Side-chain requirements of a minibinder for a bacterial DNA repair methyltransferase

A binder for this site on bacterial methylated-DNA--[protein]-cysteine S-methyltransferase has to solve a mixed chemical problem. Aromatic and aliphatic side chains, which favor burial, share the surface with many arginines, whose charges need water or a polar partner. The binder examined here is an 88-residue miniprotein with three helices. All structures and outcomes are computed predictions, with no affinity measurements behind them.

Target sequence: MKEKSPTAERSPRWQAIYEVVARIPYGRVATYGQVAALAGYPGRARQVGYALAGMPEDLDLPWHRVINAQGEVSPRTWTKIHEFQQVLLEREGIVFKGVRLDLKCYRWEPEDS

Starting binder sequence: NKKKEMYRKMREKLAPILEILLKIESIILNILEEILEKSGGKYEDELKKEINKVTKTMKRHYYRLQGILEPEDDSEEDVEIIIELILA

Backbone model:
Amino acid sequence: MKEKSPTAERSPRWQAIYEVVARIPYGRVATYGQVAALAGYPGRARQVGYALAGMPEDLDLPWHRVINAQGEVSPRTWTKIHEFQQVLLEREGIVFKGVRLDLKCYRWEPEDS
Amino acid sequence: NKKKEMYRKMREKLAPILEILLKIESIILNILEEILEKSGGKYEDELKKEINKVTKTMKRHYYRLQGILEPEDDSEEDVEIIIELILA
């Protein structure tokens, strides 16, 4: 029986990415590269962005806790979705200086092994 | 025989298109939110539904853009990823 599920249900890589994103704690962030590495796909930061773009609607994951390696919501363009993500993070107690947060303060540090 | 350079150039062209889409969608959201505020409750459910639809579309475009903008290791090239980027 063939399913017309979203790509995420057919892609174990993307399911691994979603599972990592689900683990990011309240008040913490992870970079795209960090999520990729924790999911078992080091060096594939782009796949994290694509997986989140293709995330099924019934997965209510903390998508807002994934940011770039500079601690920015956006390195270039600023629109309402960027404002929304920053507001969500600020509600969790994260402090921005302009458009950047301090990754040393807020980056999720899961157990080393 | 993957054409890494061609795909990189395609990503570079797609990035500003996604940025324009996000700006247009932001304008649409501003308009919908203003209409919702001024409507006095008339059509409230329909307007909230449209706002939600535009927001979901913005999230999709946002994460595609963030994926394109992330630096990638030199070894990752996958035709399925590029096709998915184009089709979605």
């Amino acid at each position: 029986m063939k399913e017309k599920s979203p790509t995420a249900e057919r892609s174990p890589r993307w399911q691994a990415i979603y599972e990592v994103v689900a683990r990011i704690p309240y008040g913490r962030v992870a970079t795209y590269g960090q999520v990729a590495a924790l999911a078992g796909y080091p060096g594939r930061a782009r796949q994290v962005g694509y997986a989140l773009a293709g995330m099924p609607e019934d997965l209510d994951l903390p998508w807002h806790r994934v940011i770039n390696a500079q601690g920015e919501v956006s390195p270039r363009t600023w629109t309402k979705i960027h404002e929304f993500q920053q507001v969500l993070l600020e509600r969790e107690g994260i402090v921005f200086k302009g458009v950047r947060l301090d990754l040393k303060c807020y980056r999720w540090e899961p157990e080393d092994s | 025989n993957k054409k890494k350079e061609m795909y990189r150039k395609m990503r570079e062209k797609l990035a500003p298109i996604l940025e324009i889409l996000l700006k247009i969608e932001s304008i649409i959201l501003n308009i919908l939110e203003e209409i919702l505020e001024k409507s006095g409750g008339k059509y409230e459910d329909e307007l909230k539904k449209e706002i939600n639809k535009v927001t979901k579309t913005m999230k999709r475009h946002y994460y595609r853009l963030q994926g394109i903008l992330e630096p990638e290791d030199d070894s990752e090239e996958d035709v399925e990823i590029i096709i998915e980027l184009i089709l979605a």

In the starting model, binder helix 1 runs along target R76 to K80, and helix 2 lies against target Y32, L52, A53, W63 and I81. The following loop meets target R46, and helix 3 reaches target Y50. Each trial mutates the working design, the highest-ranked binder so far, and its mutations are kept only if the variant ranks higher.

Trial 1 introduces L29Q/I68V, and the variant ranks lower. Binder L29 in helix 1 originally rests against target K80, while I68 in helix 2 grazes target R46 and Y50. Glutamine makes the first position polar and valine shortens the second, but the variant cannot be placed reliably on the target, and neither mutation can be singled out.

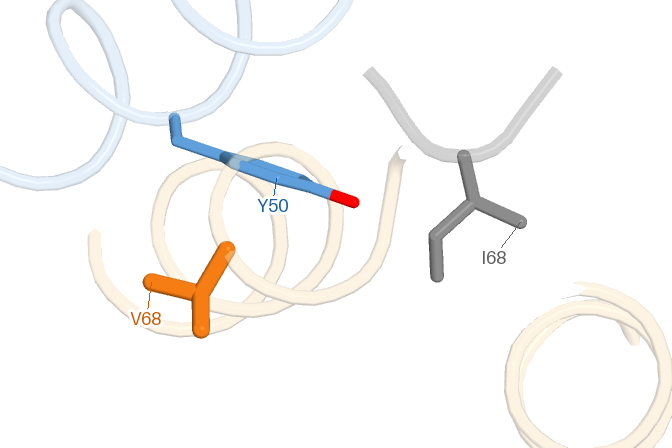
I68V near target Y50, with the variant overlaid on the earlier pose, the old side chain in gray, the new one in orange and the target in blue. Only one of the repeated predictions is pictured each time, with dashes for its possible hydrogen bonds; a bond that most other predictions lack is treated as absent in the text.

In trial 2, R11W/G67M has a strongly negative predicted effect. Binder R11 in helix 1 lies against target R46 despite their like charges, and G67 in helix 2 sits just within reach of target R46, G49 and Y50. Both replacements are bulky and may crowd this region, although the variant yields no dependable binding geometry with which to check that.

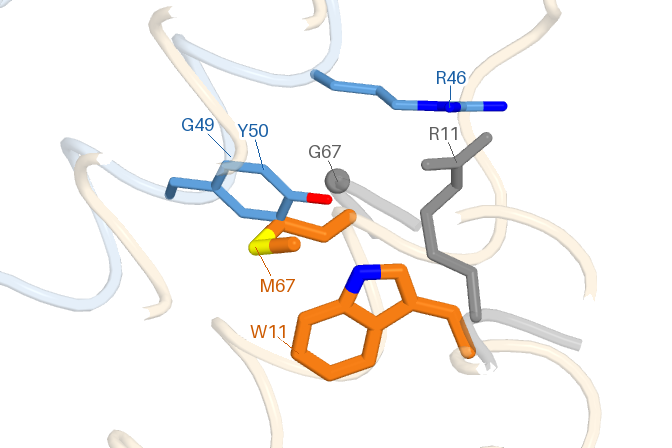
G67M and R11W overlaid on the earlier pose, with target R46, G49 and Y50.

Y63M/L85A, in trial 3, ranks higher and becomes the working design. Binder Y63 in helix 2 contacts target Y32, L52, A53 and W63 and hydrogen-bonds to the W63 backbone. Methionine gives up that bond and the Y32 contact but keeps the rest, and neighboring binder Y62 gains contact with target W63. In helix 3, A85 still touches target Y50, as leucine did. A flexible nonpolar chain may fit position 63 better than a rigid ring, but the gain belongs to the pair.

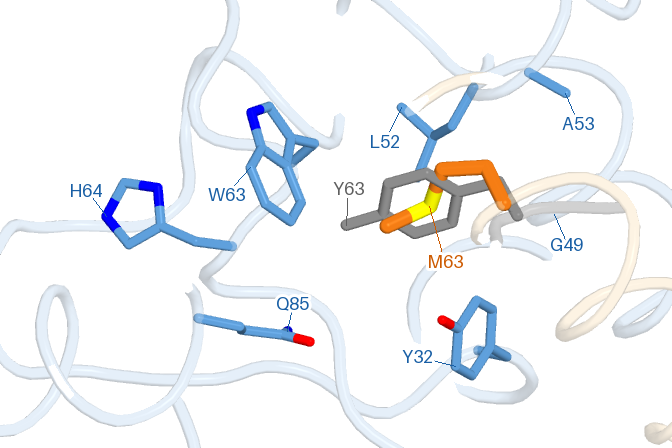
Y63M among target residues including Y32, L52, A53 and W63.

Trial 4 tests I68A, which ranks far lower. In this working design, binder I68 leans on target Y50, whereas alanine only skims Y50 and R46. Elsewhere, binder E19 loses its salt bridge to target R76 and binder S26 its hydrogen bond to the target K80 backbone, while binder E72 and S75 gain hydrogen bonds to target A45 and R44. These scattered changes suggest that the binder shifts, but they do not clearly account for so large a drop.

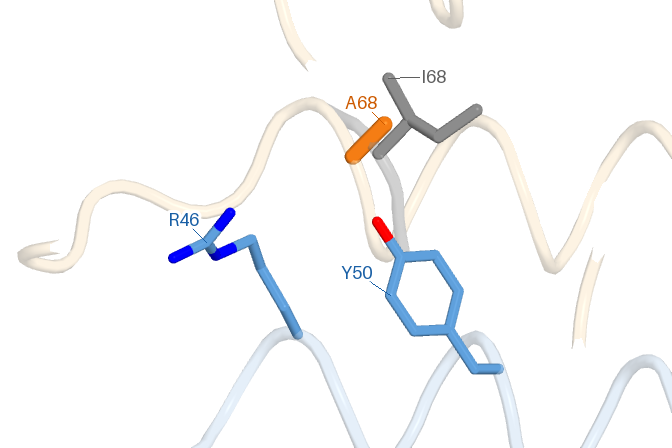
I68A beside target R46 and Y50.

For P71W in trial 5, the predicted effect is strongly negative. Binder P71 lies in the loop after helix 2 and has no persistent target contact, and the placement of the variant is uncertain. Proline restricts the backbone, so it may help position binder E70 and E72 against target R46. Alternatively, there may be no room for tryptophan.

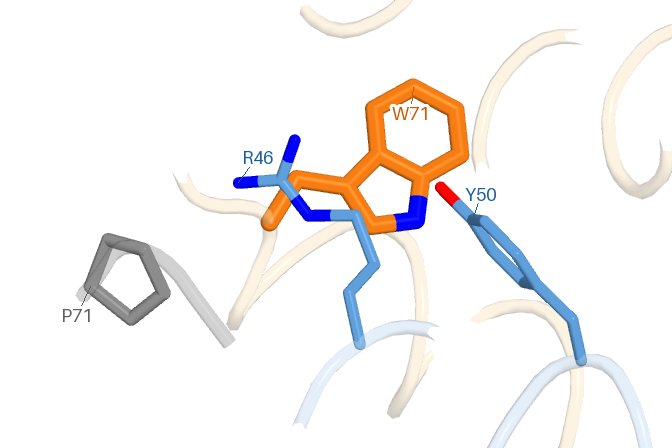
P71W superimposed on the earlier pose, with target R46 and Y50.

Trial 6, M63L, ranks about the same, so methionine stays. Leucine covers the same target residues, L52, A53 and W63, although binder D73 loses touch with target G43. This nonpolar patch appears to accept a branched or an unbranched side chain of similar size.

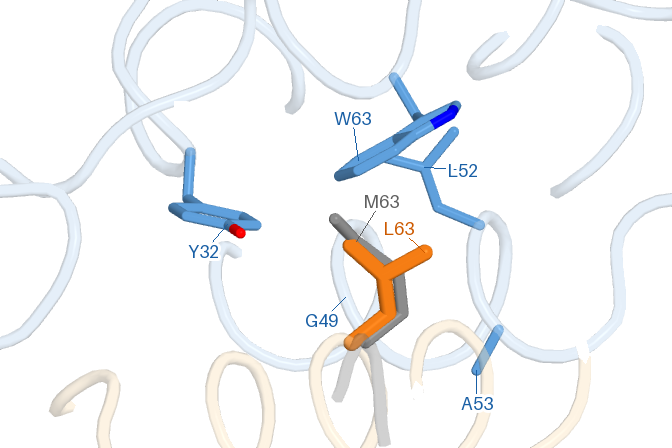
M63L with target Y32, G49, L52, A53 and W63.

S26E/Y62W ranks lower in trial 7. Glutamate at binder position 26 stays against target K80 but loses serine's hydrogen bond to its backbone, and forms no salt bridge in exchange. Binder Y62 nestles among target W63, I81, H82 and Q85, hydrogen-bonding to Q85 and the V73 backbone. Tryptophan keeps I81 and the Q85 bond but trades the other partners for target S74 and W78. Either lost backbone bond could contribute to the decline.

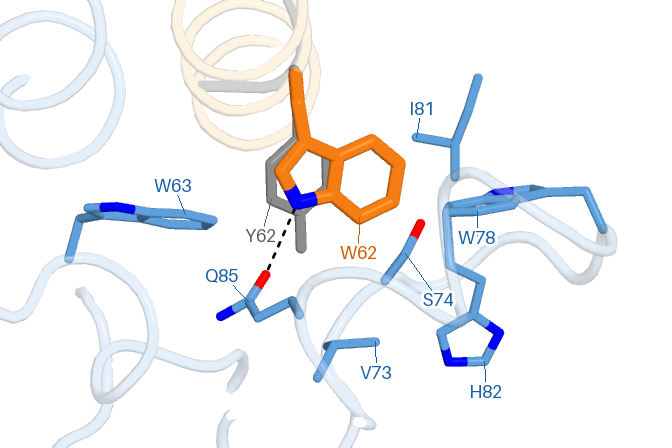
Y62W surrounded by target W63, V73, S74, W78, I81, H82 and Q85.

Trial 8 makes L22H in helix 1, with a negative predicted effect. Leucine lies at the fringe of target T79, I81 and H82. Histidine settles against T79, but the bond from binder S26 to the target K80 backbone disappears, as does the contact of binder D73 with target G43. A polar ring may seat this helix less well than an aliphatic chain does.

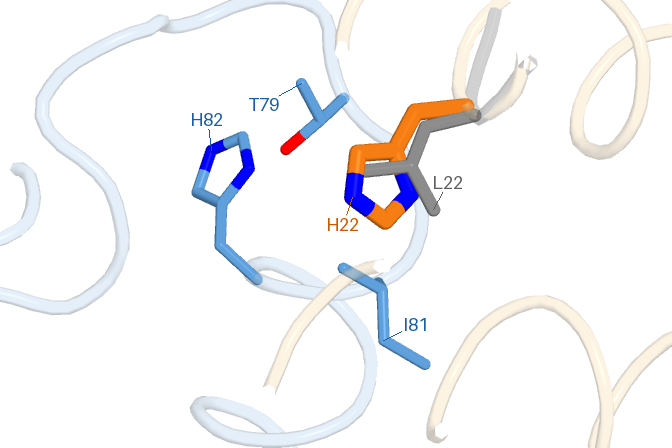
L22H near target T79, I81 and H82.

In trial 9, the predicted effect of R64K/D73T is roughly neutral, and neither mutation is kept. Binder R64 in helix 2 only brushes target G49, Y50 and A53, while lysine makes firmer contact with A53. In the loop, T73 replaces the packing of D73 against target G43 with a hydrogen bond between backbones, an interaction that needs no particular side chain.

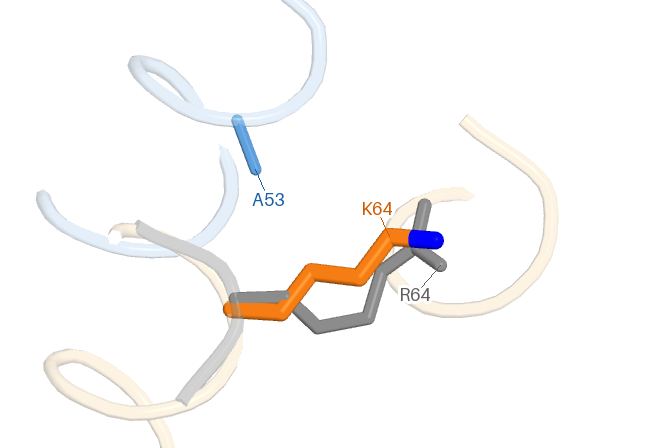
R64K next to target A53.

Trial 10 introduces R64T, which ranks higher and is carried forward. In place of arginine's glancing contacts, threonine sits directly against target Y50. Helix 3 also engages more closely: binder D78 now touches and hydrogen-bonds to target Y50, and binder I81 reaches target R10. Since the lysine-containing variant brings no gain, a plausible reading is that a short, uncharged residue lets helices 2 and 3 close around the tyrosine.

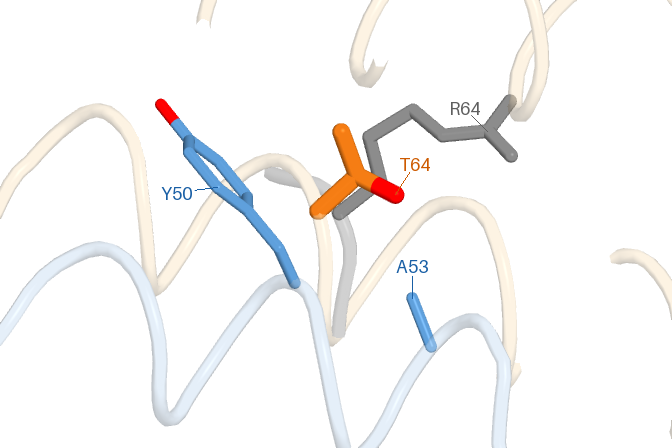
R64T with target Y50 and A53.

With R60Q/T64Y in trial 11, the design ranks lower. Glutamine at binder position 60 largely withdraws from target A53, which arginine contacts. Binder Y64 touches both A53 and Y50 of the target, yet the helix 3 contacts gained with threonine are lost. The large ring may displace binder D78 from target Y50, though R60Q could also be responsible.

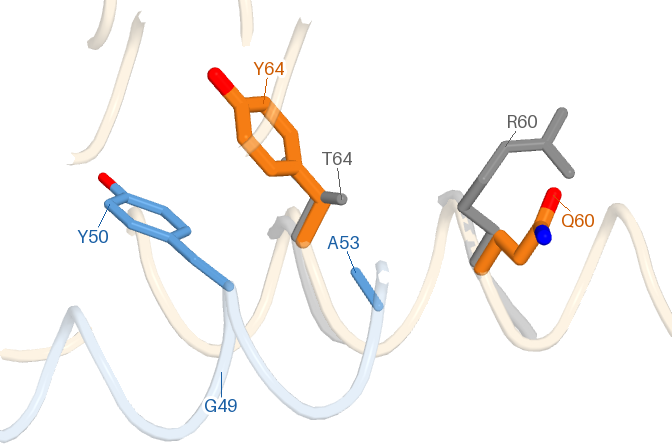
T64Y and R60Q alongside target G49, Y50 and A53.

Trial 12 combines K23I/E84Q, and the predicted effect is negative. Binder K23 in helix 1 has no stable partner in the working design, and isoleucine scarcely reaches target T79. In helix 3, E84 forms a salt bridge with target R10 that neutral glutamine cannot make, and binder I81 also loses contact with R10. The missing charge pair is the likelier cause, but it is not tested alone.

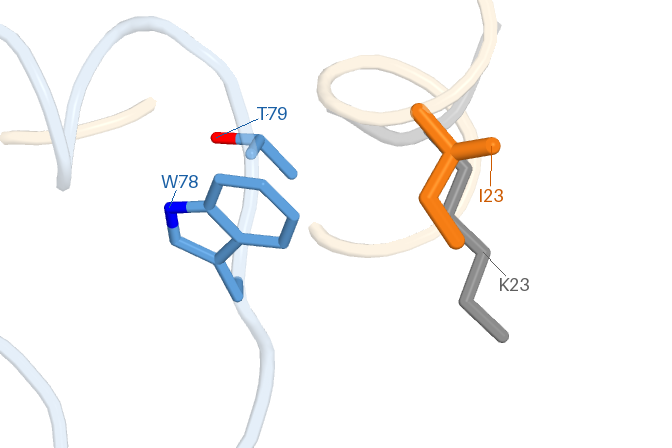
K23I near target W78 and T79.

D78V, in trial 13, ranks lower. Aspartate in binder helix 3 lies against target Y50 and hydrogen-bonds to it, whereas valine makes no lasting contact. Binder I68 moves against Y50, evidently without compensating. The position seems to need a polar group able to pair with the tyrosine.

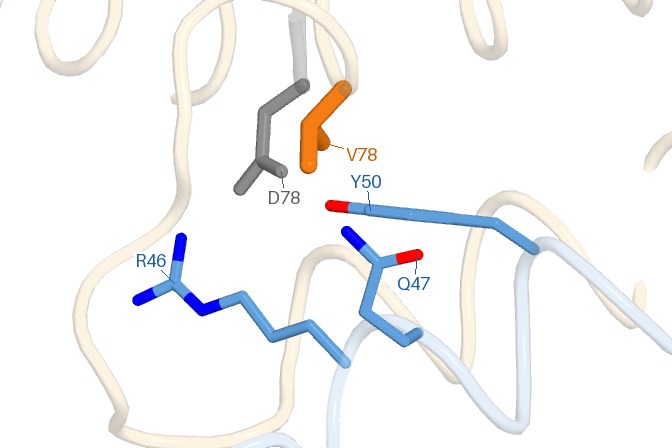
D78V with target R46, Q47 and Y50.

Trial 14 tests R11K, and its predicted effect is negative. Lysine keeps a positive charge near target R46 but loses the close contact that arginine makes. Flat guanidinium groups can stack despite their like charges, which may explain why arginine is preferred. A new salt bridge from binder E77 to target R13 does not offset the change.

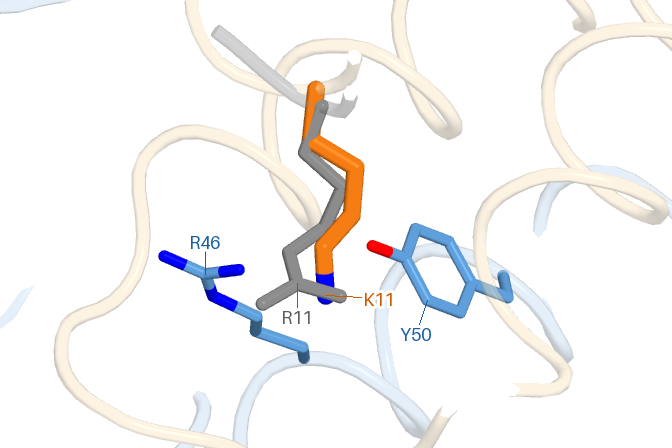
R11K beside target R46 and Y50.

In trial 15, Q66I in helix 2 ranks lower. Isoleucine retains glutamine's contact with target Y32 and adds target S74. Binder K23 also meets target T77, and binder E77 forms salt bridges with target R13 and R44. These gains do not explain the result, though a nonpolar, beta-branched residue may be a poor match for the polar backbone nearby.

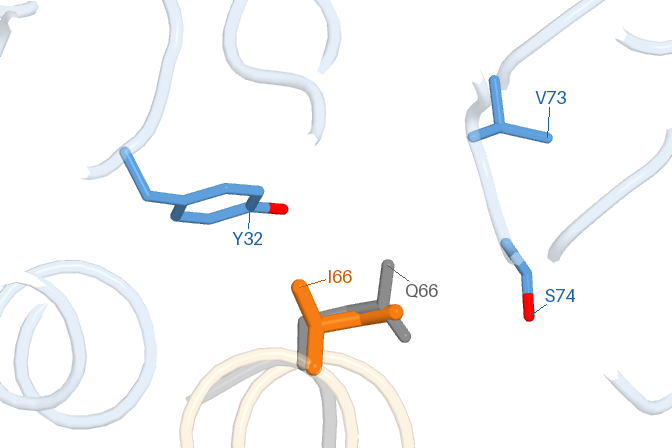
Q66I among target Y32, V73 and S74.

Trial 16 applies I68A to the working design that now contains T64; it ranks higher and is kept. Here both isoleucine and alanine make only marginal contact with target R46 and Y50. The differences lie elsewhere: binder M63 reaches target Y32, binder Q66 hydrogen-bonds to the target V73 backbone, and binder E77 pairs with target R13, while binder I82 loosens from target Y50. The same mutation ranks far lower in trial 4, where I68 rests on Y50. With binder T64 and D78 now holding that ring, the isoleucine may be dispensable, and trimming it may let the helices settle.

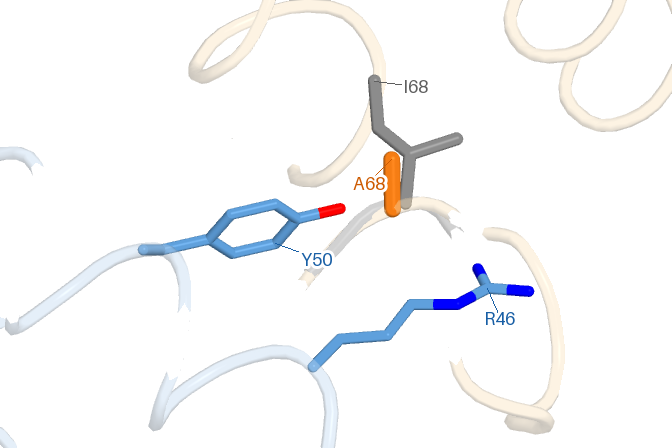
I68A in the T64 background, with target R46 and Y50.

M63L returns in trial 17, ranks about level with the working design and is not adopted. Leucine preserves contact with target L52, A53 and W63 but not Y32, and binder Q66 loses its bond to target V73. Those lost interactions therefore appear not to be decisive.

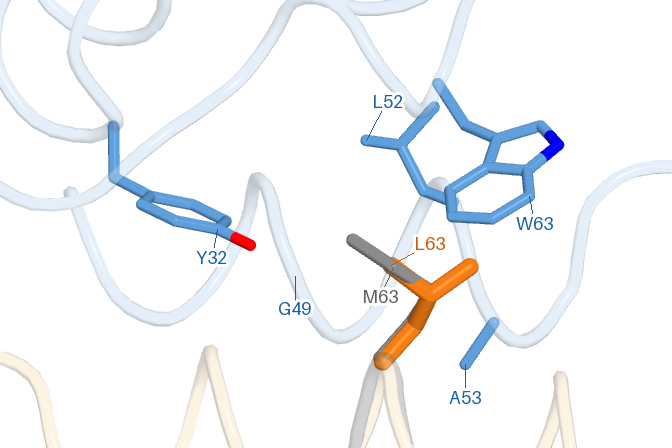
M63L in the T64/A68 background, with target Y32, G49, L52, A53 and W63.

Trial 18 places I82R/E84R in helix 3, and the predicted effect is strongly negative. Binder I82 lies at the edge of target Y50, while E84 touches target P6 and forms a salt bridge with target R10. Neither arginine finds a consistent partner. Binder E77 also loses its links to target R44 and Q47, and binder D78 its contact with target R46. Repulsion from this arginine-rich surface is a reasonable inference, although the two mutations are not separated.

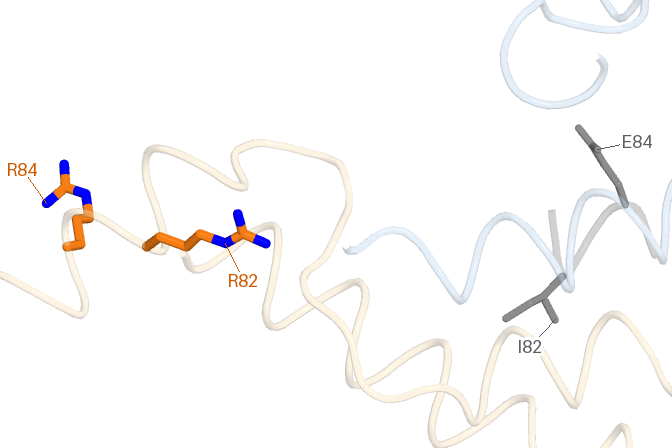
E84R and I82R, with the earlier binder overlaid on the new pose and no target residue near enough to draw.

The best design overall is that of trial 16. It carries Y63M/R64T/I68A/L85A, ranks far higher than the start and has a confidently predicted interface.

Final binder sequence: NKKKEMYRKMREKLAPILEILLKIESIILNILEEILEKSGGKYEDELKKEINKVTKTMKRHYMTLQGALEPEDDSEEDVEIIIEAILA

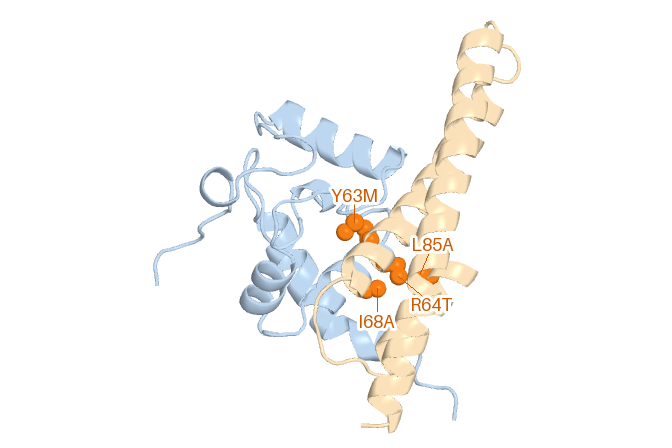
The whole final complex, with the target in pale blue, the binder in pale orange and side chains that differ from the start as orange spheres.

For this target, the predictions favor a largely nonpolar center on binder helix 2. Methionine or leucine at position 63 covers target L52, A53 and W63, while binder Y62 combines aromatic packing with a hydrogen bond to target Q85. Position 64 does best with a compact threonine against target Y50, and glutamine is preferred to isoleucine at 66. Alanine at 68 is favored only in the background containing T64.

Around that center, the predictions favor acidic partners for the target's basic residues. Binder E72, D74, E77, D78, E80 and E84 face target R10, R13, R44 and R46, with D78 also bonding to target Y50. On helix 1, E19 pairs with target R76, and binder S26, L29, N30 and E33 surround target K80; arginine is preferred to lysine at 11, and leucine to histidine at 22. The models argue against valine at 78 and tryptophan at 71. On the less certain evidence of paired mutations, they also disfavor added positive charge on helix 3 and bulkier side chains at positions 11, 62, 64 and 67.